The surface covered by this nanobody belongs to an amino acid-binding ACT domain protein from Leptonema illini. It consists of several β-strands, their connecting loops and a neighboring helix, and it mixes charged side chains with hydrophobic ones.

Target sequence: MKSFSCTVAGDRELILEIRTPSIKEGTLYRLSAAIYSLDLDIYSGDIDTLEEDGELYSYDRFVLRTMVDGSARKLSEIGLKLGMLMEALLSDDSDPEELIRAGEKEIPRPESFFEAGVEVLFDQNTEKGETTMYLEAPDRPGLLFTVARLLFRHDVNIVSATLRSTYGGHARDLFHLQSKGKPLSAEKIEALSSFLSQFTASEN

Starting nanobody: EVQLVESGGGLVQAGGSLRLFCAASGFTLSSYDVAWLRQAPGKRREWVALIKTDGSTKYADSVKDRFTISRDNAKNTVSLQMNSLKPEDTAIYFCARVASLTLDLWGQGTQVTVSS

Backbone model:
Amino acid sequence: MKSFSCTVAGDRELILEIRTPSIKEGTLYRLSAAIYSLDLDIYSGDIDTLEEDGELYSYDRFVLRTMVDGSARKLSEIGLKLGMLMEALLSDDSDPEELIRAGEKEIPRPESFFEAGVEVLFDQNTEKGETTMYLEAPDRPGLLFTVARLLFRHDVNIVSATLRSTYGGHARDLFHLQSKGKPLSAEKIEALSSFLSQFTASEN
Amino acid sequence: EVQLVESGGGLVQAGGSLRLFCAASGFTLSSYDVAWLRQAPGKRREWVALIKTDGSTKYADSVKDRFTISRDNAKNTVSLQMNSLKPEDTAIYFCARVASLTLDLWGQGTQVTVSS
Repeated sequence: MKSFSCTVAGDRELILEIRTPSIKEGTLYRLSAAIYSLDLDIYSGDIDTLEEDGELYSYDRFVLRTMVDGSARKLSEIGLKLGMLMEALLSDDSDPEELIRAGEKEIPRPESFFEAGVEVLFDQNTEKGETTMYLEAPDRPGLLFTVARLLFRHDVNIVSATLRSTYGGHARDLFHLQSKGKPLSAEKIEALSSFLSQFTASEN
Repeated sequence: EVQLVESGGGLVQAGGSLRLFCAASGFTLSSYDVAWLRQAPGKRREWVALIKTDGSTKYADSVKDRFTISRDNAKNTVSLQMNSLKPEDTAIYFCARVASLTLDLWGQGTQVTVSS
């Protein structure tokens, strides 16, 4: 039921489209690890949960940019590597952090993104049965991985998301979240808020 | 006894202006960041503008340069000046207080309708 499509869409751009079974936890955490491991920057992304024949699927579309100059051939090679990494990471045996380390990259530190003026707001959207998280942070490779890992470690599923870059070099991201099919509990929001607050600097 | 109350909504033609107000009672509004959000029929609630305790502001791209959020500490209010209104600005507008990164106190909302 999964499929991948990675298309060279310009000088340094790749369009990634993915359909995966949404039942598998940590899908975006794994996908973002593959993207990060290849030094790809996310210019934009749309993550949705769809239903087909009574089964839920994740349908994700990313516009990715390489950080290095490259020919159309080199971009195609990066796209093939991305597809191979995604297949490996979506298996039951894959560990996103081991993949990053095998590629000789450091696991991103949350401090790299959040100390530079991160803004996060939580909105309980009981009408949709979701918790909405608004995020603005420096737009650097590894941001989505860092956020997805944080959410995964707190047993939080990303139902849908809109990922956008601003002219000022910041990401403005919108996440619609659930835990066990429901909005996040007050305790879970407090835990996430407490973690993130330690990076906003200044005493409270 | 703490509450936020929005006012100033109404019907306006495209290109027109409205000013919304968010009044706090039972607490000092200047001690909190304050956000305006809106919800159109059938859509998720979306963030519109934020004013922080230090006076700095942020805006959603869809309203930037058309909307201005401001604070009047003497009146314990926050306002949203909305200029160059478009039909897609039609929504219920809410103000909300930020505590611990969460929008924890909401007003009842005020309807803004922009006709073409």

Residues are numbered sequentially along each chain, not by an antibody scheme. At the start, the nanobody's CDR3 lies against the target strand around Phe122 and reaches Ser193 on the helix. CDR2 meets target Glu119 and Glu136, while framework residues touch target Asp123 and Tyr134.

Nothing here is measured in a laboratory: structures and outcomes alike come from computation. Each mutant is made from, and compared with, the best design so far, called the working design. All replacements are in the nanobody.

## Lysine at 100

Ser100Lys, in CDR3, is predicted to bind better. Serine hydrogen-bonds to target Ser193 through its backbone, so that bond can survive a change of side chain. Lysine keeps it and also reaches target Glu190, forming a salt bridge that plausibly explains the gain. This mutant becomes the working design.

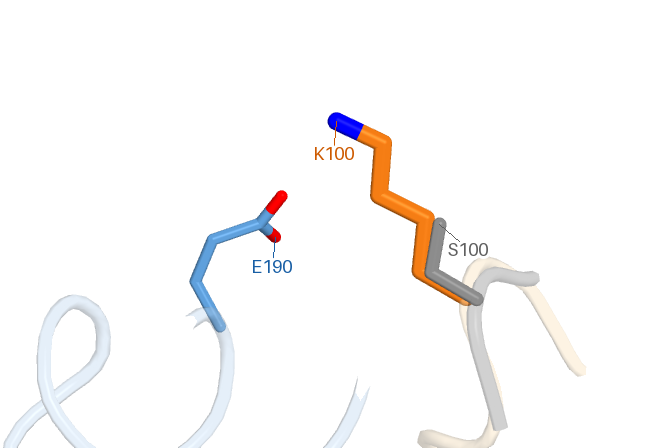
Ser100Lys beside target Glu190, with the old side chain in gray, the new one in orange and target residues in blue. Only one of the repeated predictions is pictured each time, with dashes for its possible hydrogen bonds; a bond that most other predictions lack is treated as absent in the text.

## Tryptophan at 101, histidine at 103

Leu101Trp with Leu103His comes out far behind in the prediction, with no reliable placement on the target. Both CDR3 leucines pair their backbones with target Phe122. Leu101 also rests against target Val120, Ser193, Ser197 and Thr200, and Leu103 against Leu121 and Asp123. Rigid rings may disturb this close fit, though either replacement could be responsible.

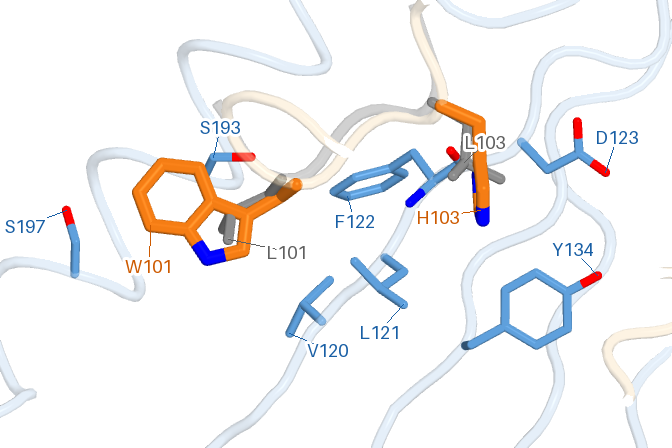
Leu101Trp and Leu103His near target Val120, Phe122 and Asp123.

## Glycine at 101, isoleucine at 102

The mutant carrying Leu101Gly and Thr102Ile is predicted to bind worse. Glycine retains the backbone bond to target Phe122 but has no side chain to replace leucine's packing. Isoleucine settles against target Ile189, which threonine only grazes. The packing lost at 101 may outweigh that gained at 102, although the pair cannot be separated.

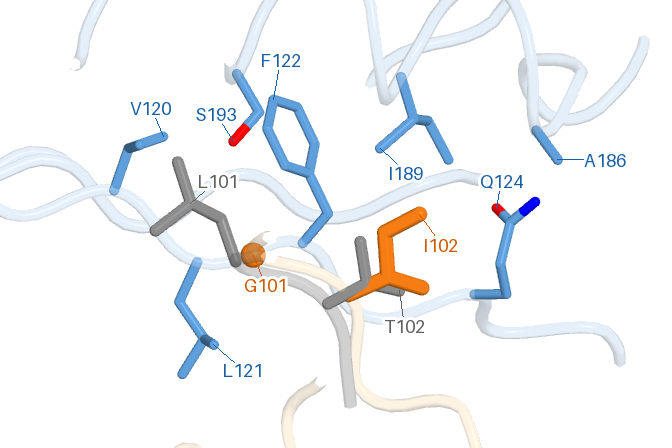
Leu101Gly and Thr102Ile among target Val120, Phe122, Ile189 and Ser193.

## Phenylalanine at 100, tyrosine at 102

Together, Lys100Phe and Thr102Tyr fall far behind in the prediction, and the complex cannot be modelled with confidence. Phenylalanine cannot form the salt bridge to target Glu190, and tyrosine brings a large ring where threonine sits loosely near Phe122 and Ile189. Lost charge, crowding or both could be the cause.

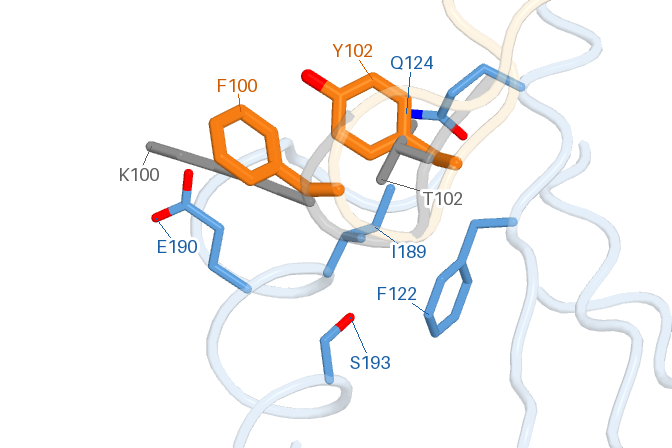
Lys100Phe and Thr102Tyr near target Phe122, Ile189 and Glu190.

## Leucine at 102

Thr102Leu comes out ahead in the prediction. Where the short, polar threonine makes only glancing contact, leucine packs against target Phe122 and Ile189, probably burying hydrophobic surface between strand and helix. The neighboring Leu101 gains contact with target Phe122 and loses Thr200. The working design now carries Lys100 and Leu102.

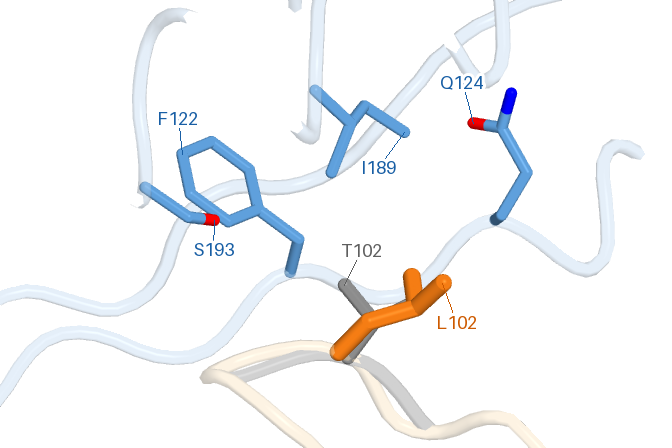
Thr102Leu with target Phe122, Gln124, Ile189 and Ser193.

## Histidine at 58, glutamate at 101

Lys58His, in CDR2, combined with Leu101Glu is predicted to bind much worse. Histidine trades lysine's salt bridge to target Glu136 for a hydrogen bond. Glutamate keeps the backbone pairing and touches target Val120, but loses the packing on Phe122 and Ser193. Nearby, Lys100 loses its bond to target Ser193 and Leu102 leaves Ile189. CDR3 seems to loosen from the helix, though the weaker charge pairing at 58 may contribute too.

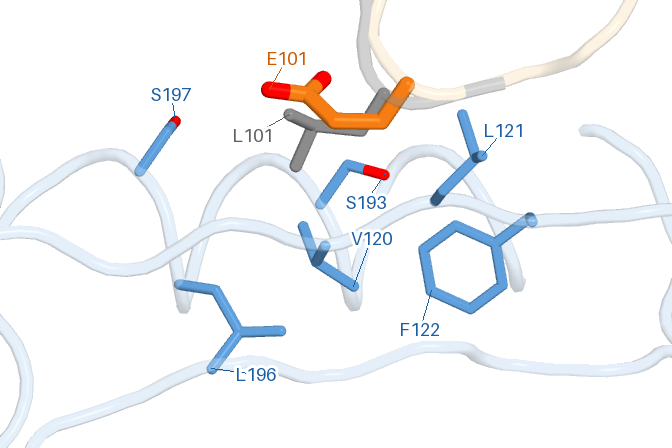
Leu101Glu near target Val120, Phe122 and Ser193.

## Arginine at 52, tyrosine at 102

Lys52Arg, in CDR2, and Leu102Tyr yield a mutant that comes out far behind in the prediction. Arginine preserves the salt bridge to target Glu119. Tyrosine still touches target Ile189 but contacts Gln124 instead of Phe122. Its poorer fit is the likelier cause, although it is not tested alone.

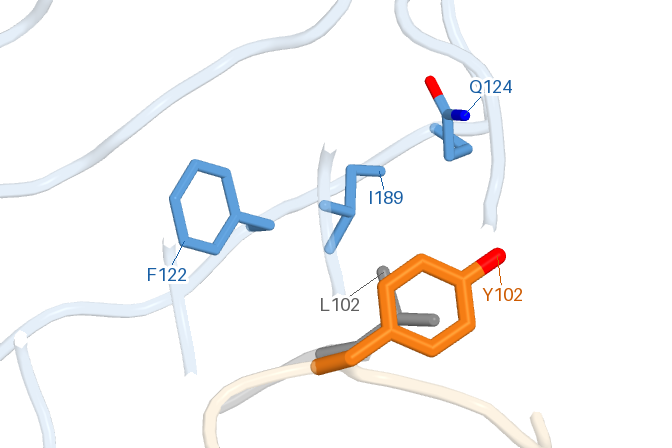
Leu102Tyr with target Phe122, Gln124 and Ile189.

## Arginine at 58

Lys58Arg is predicted to bind about as well as the working design. Lysine lies against target Glu119 and forms a salt bridge with Glu136, whereas arginine's broader charged group bridges to both. The link from Lys100 to target Glu190, which has lapsed in the working design, also returns. Extra salt bridges need not pay, perhaps because exposed charges are already well served by water. Lys58 stays.

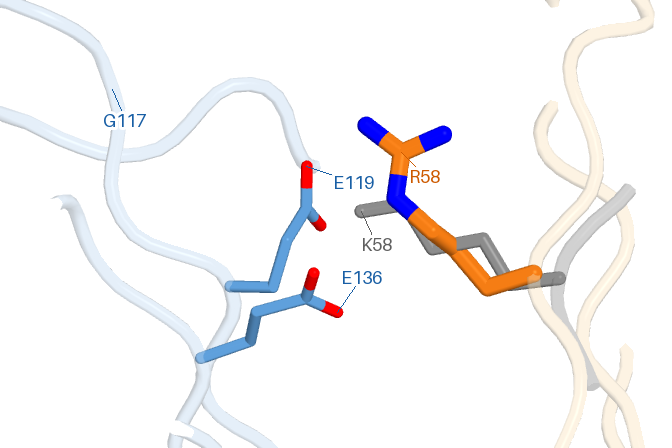
Lys58Arg beside target Gly117, Glu119 and Glu136.

## Isoleucine at 98, arginine at 101

Val98Ile with Leu101Arg, both in CDR3, is predicted to bind better. Isoleucine keeps valine's contact with target Leu121 while adding a little hydrophobic bulk. Arginine holds the backbone pairing and lies along target Phe122, Ser193 and Leu196, giving up Val120. It forms no salt bridge, so its long stem may be what suits the site.

Farther away, nanobody Trp47 gains contacts with target Glu136 and Arg172, while Lys58 loses its bridge to Glu136, and Tyr59 and Asp61 let go of Arg172. Neither replacement can take sole credit, and both enter the working design.

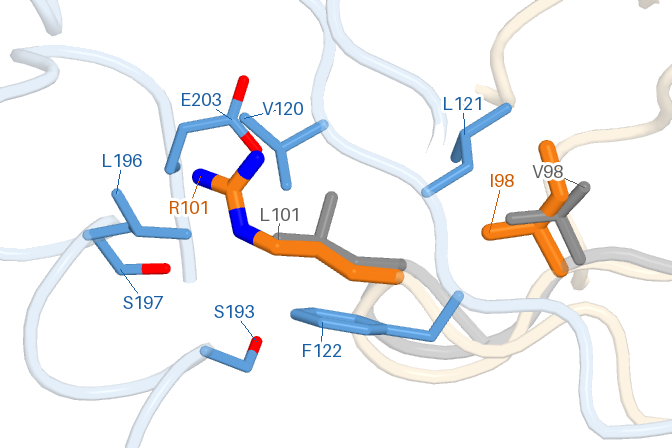
Val98Ile and Leu101Arg near target Leu121, Phe122, Ser193 and Leu196.

## Tyrosine at 50

Leu50Tyr, in CDR2, comes out far behind in the prediction. Leucine rests on target Glu119, while the larger tyrosine contacts Leu121 instead. Nanobody Lys58, Tyr59 and Asp61 recover their earlier bonds, but Trp47 loses its packing on target Glu136 and bond to Arg172, and Arg45 loses its bond to Asn125. The ring may shift how the nanobody sits on the strands.

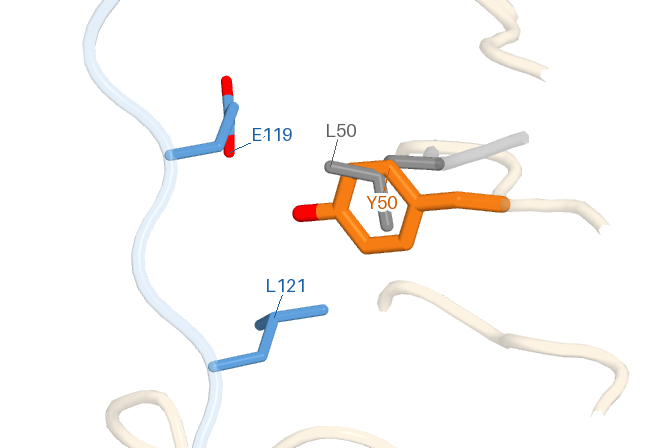
Leu50Tyr with target Glu119 and Leu121.

## Methionine at 101

Arg101Met leaves predicted binding essentially unchanged. Methionine reproduces arginine's backbone pairing and its packing on target Phe122, Ser193 and Leu196, and adds Val120. That an uncharged residue does as well suggests that a long, flexible side chain matters here more than positive charge. The working design retains Arg101.

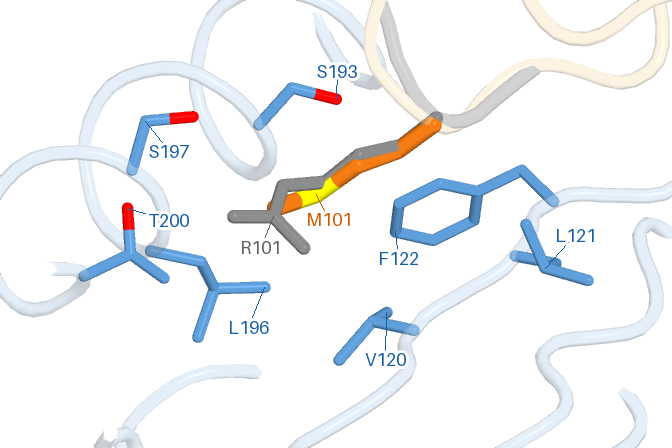
Arg101Met among target Val120, Phe122, Ser193 and Leu196.

## Tryptophan at 98, isoleucine at 102

With Ile98Trp and Leu102Ile, the nanobody is predicted to bind much worse and has no dependable docked position. Tryptophan may be too large for the space over target Leu121. Isoleucine branches closer to the backbone than leucine and may fit differently against target Phe122 and Ile189. Their separate effects are unknown.

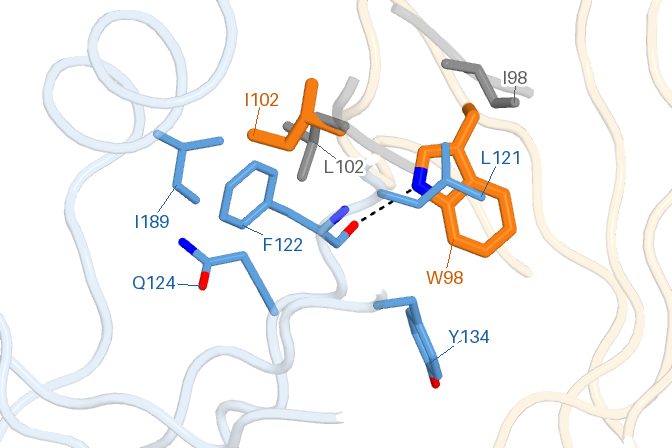
Ile98Trp and Leu102Ile near target Leu121, Phe122 and Ile189.

## Asparagine at 102

Leu102Asn falls far behind in the prediction. Asparagine resembles leucine in size and branching, yet it only brushes target Phe122 and loses Ile189. A polar amide is probably a poor partner for these nonpolar residues, so hydrophobicity appears to matter as well as shape.

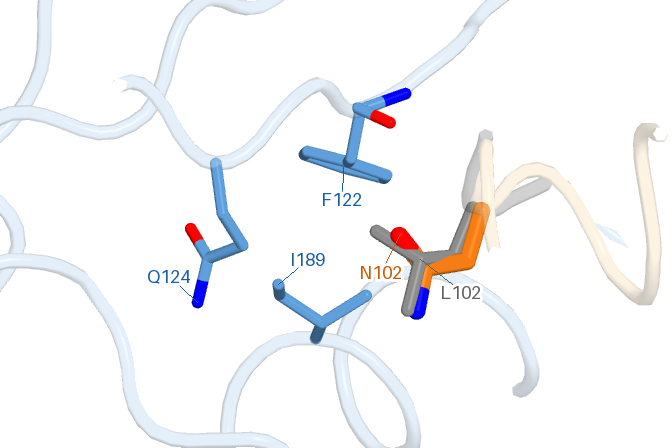
Leu102Asn with target Phe122, Gln124 and Ile189.

## Tryptophan at 103

Leu103Trp is predicted to bind much worse, and no trustworthy complex emerges. In the working design, leucine pairs its backbone with target Phe122 and nestles against Phe122, Asp123 and Tyr134. The indole ring probably cannot fit there without prying the backbones apart.

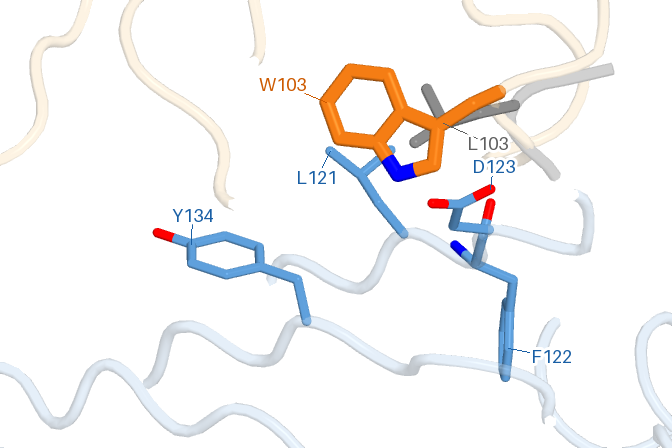
Leu103Trp near target Leu121, Phe122, Asp123 and Tyr134.

## Proline at 102

Leu102Pro comes out far behind in the prediction, with the nanobody's placement left uncertain. Proline lacks leucine's reach toward target Phe122 and Ile189. Its ring also constrains the backbone between residues 101 and 103, which may spoil their pairing with the target strand.

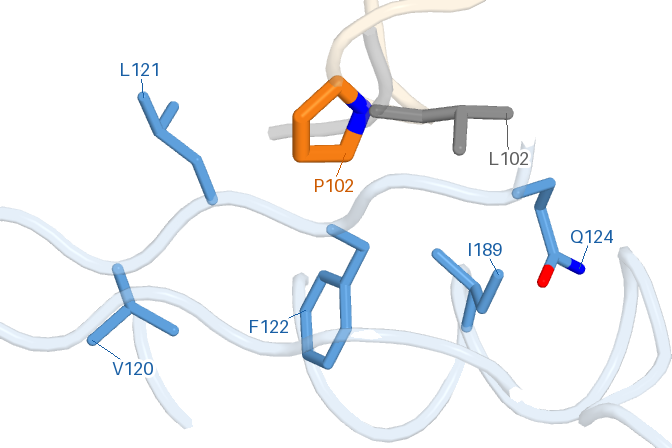
Leu102Pro, laid onto the earlier design's pose, near target Phe122 and Ile189.

## Glutamine at 101

Arg101Gln is predicted to bind worse. Glutamine keeps the backbone pairing, touches target Val120 and hydrogen-bonds to Ser193, but gives up the packing on Phe122 and Leu196. Several framework contacts also change. The new hydrogen bond apparently does not repay the coverage that arginine or methionine provides.

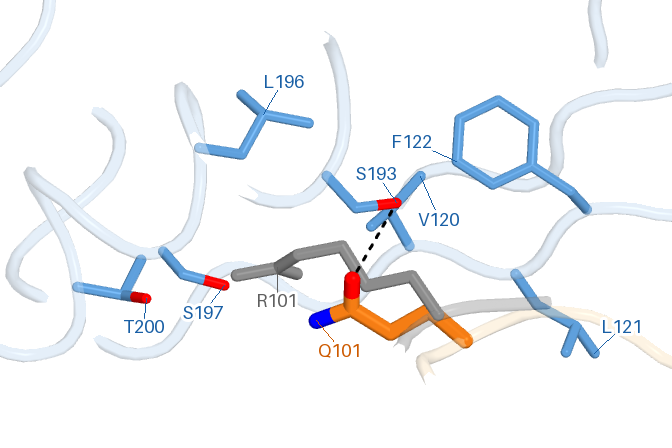
Arg101Gln among target Val120, Phe122, Ser193 and Leu196.

## Histidine at 50, tyrosine at 101

Leu50His with Arg101Tyr comes out behind in the prediction. Histidine scarcely reaches target Glu119, on which leucine rests. Tyrosine keeps the backbone pairing and contacts target Val120, Phe122, Ser193 and Ser197, but not Leu196. Nanobody Leu37 also leaves target Tyr134. Either ring could account for the decline.

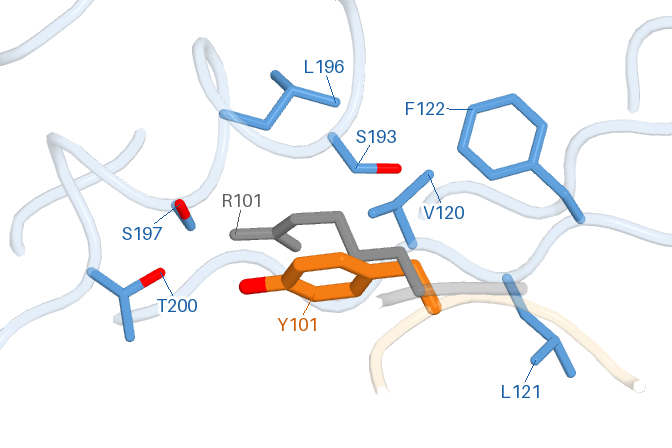
Arg101Tyr near target Val120, Phe122, Ser193 and Ser197.

## Leucine at 101, tryptophan at 103

The pair Arg101Leu and Leu103Trp is predicted to bind much worse, with no credible arrangement on the target. Leucine at 101 is compatible with target Phe122 and Ser193 in earlier working designs, whereas Trp103, beside Asp123 and Tyr134, is disruptive even alone. The tryptophan is therefore the probable cause.

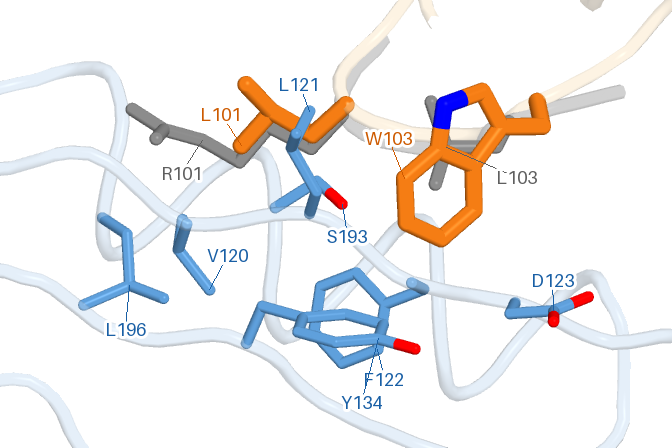
Arg101Leu and Leu103Trp near target Phe122, Asp123, Tyr134 and Ser193.

## What the target favors

The best design overall carries Val98Ile, Ser100Lys, Leu101Arg and Thr102Leu, all in CDR3. Its interface is modelled with confidence, and it is predicted to bind much better than the starting nanobody.

Final sequence: EVQLVESGGGLVQAGGSLRLFCAASGFTLSSYDVAWLRQAPGKRREWVALIKTDGSTKYADSVKDRFTISRDNAKNTVSLQMNSLKPEDTAIYFCARIAKRLLDLWGQGTQVTVSS

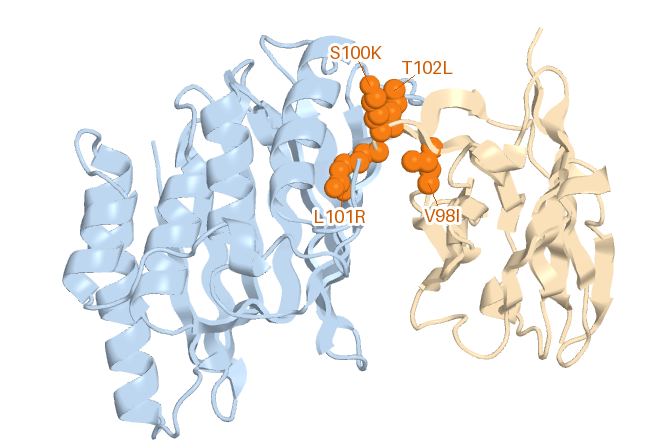
The final complex, with the target in pale blue, the nanobody in pale orange and side chains that differ from the start as orange spheres.

The predictions favor a CDR3 whose backbone pairs with target Phe122 at positions 101 and 103. Position 101 suits a long, flexible side chain, arginine or methionine, that reaches target Leu196. Leucine is the best residue tried at 102, against target Phe122 and Ile189, and at 103, against Asp123 and Tyr134. Position 98 accepts valine or isoleucine over target Leu121. Lysine is preferred to serine at 100, although its bridge to target Glu190 is absent from the final model.

Around this core, the favored design keeps Leu50 and positive side chains at 52 and 58 facing target Glu119, with lysine and arginine equivalent at 58. Framework Arg45 pairs with target Asp123, and Leu37 and Trp47 rest on Tyr134, though these positions are never varied.

The clearest things to avoid are tyrosine at 50, tryptophan at 103, asparagine or proline at 102, and glutamine at 101. Other rings in CDR3, and glycine or glutamate at 101, are suspect but appear only in combinations. Overall, the predictions favor snug, largely aliphatic packing beside an intact backbone pairing over added aromatic bulk.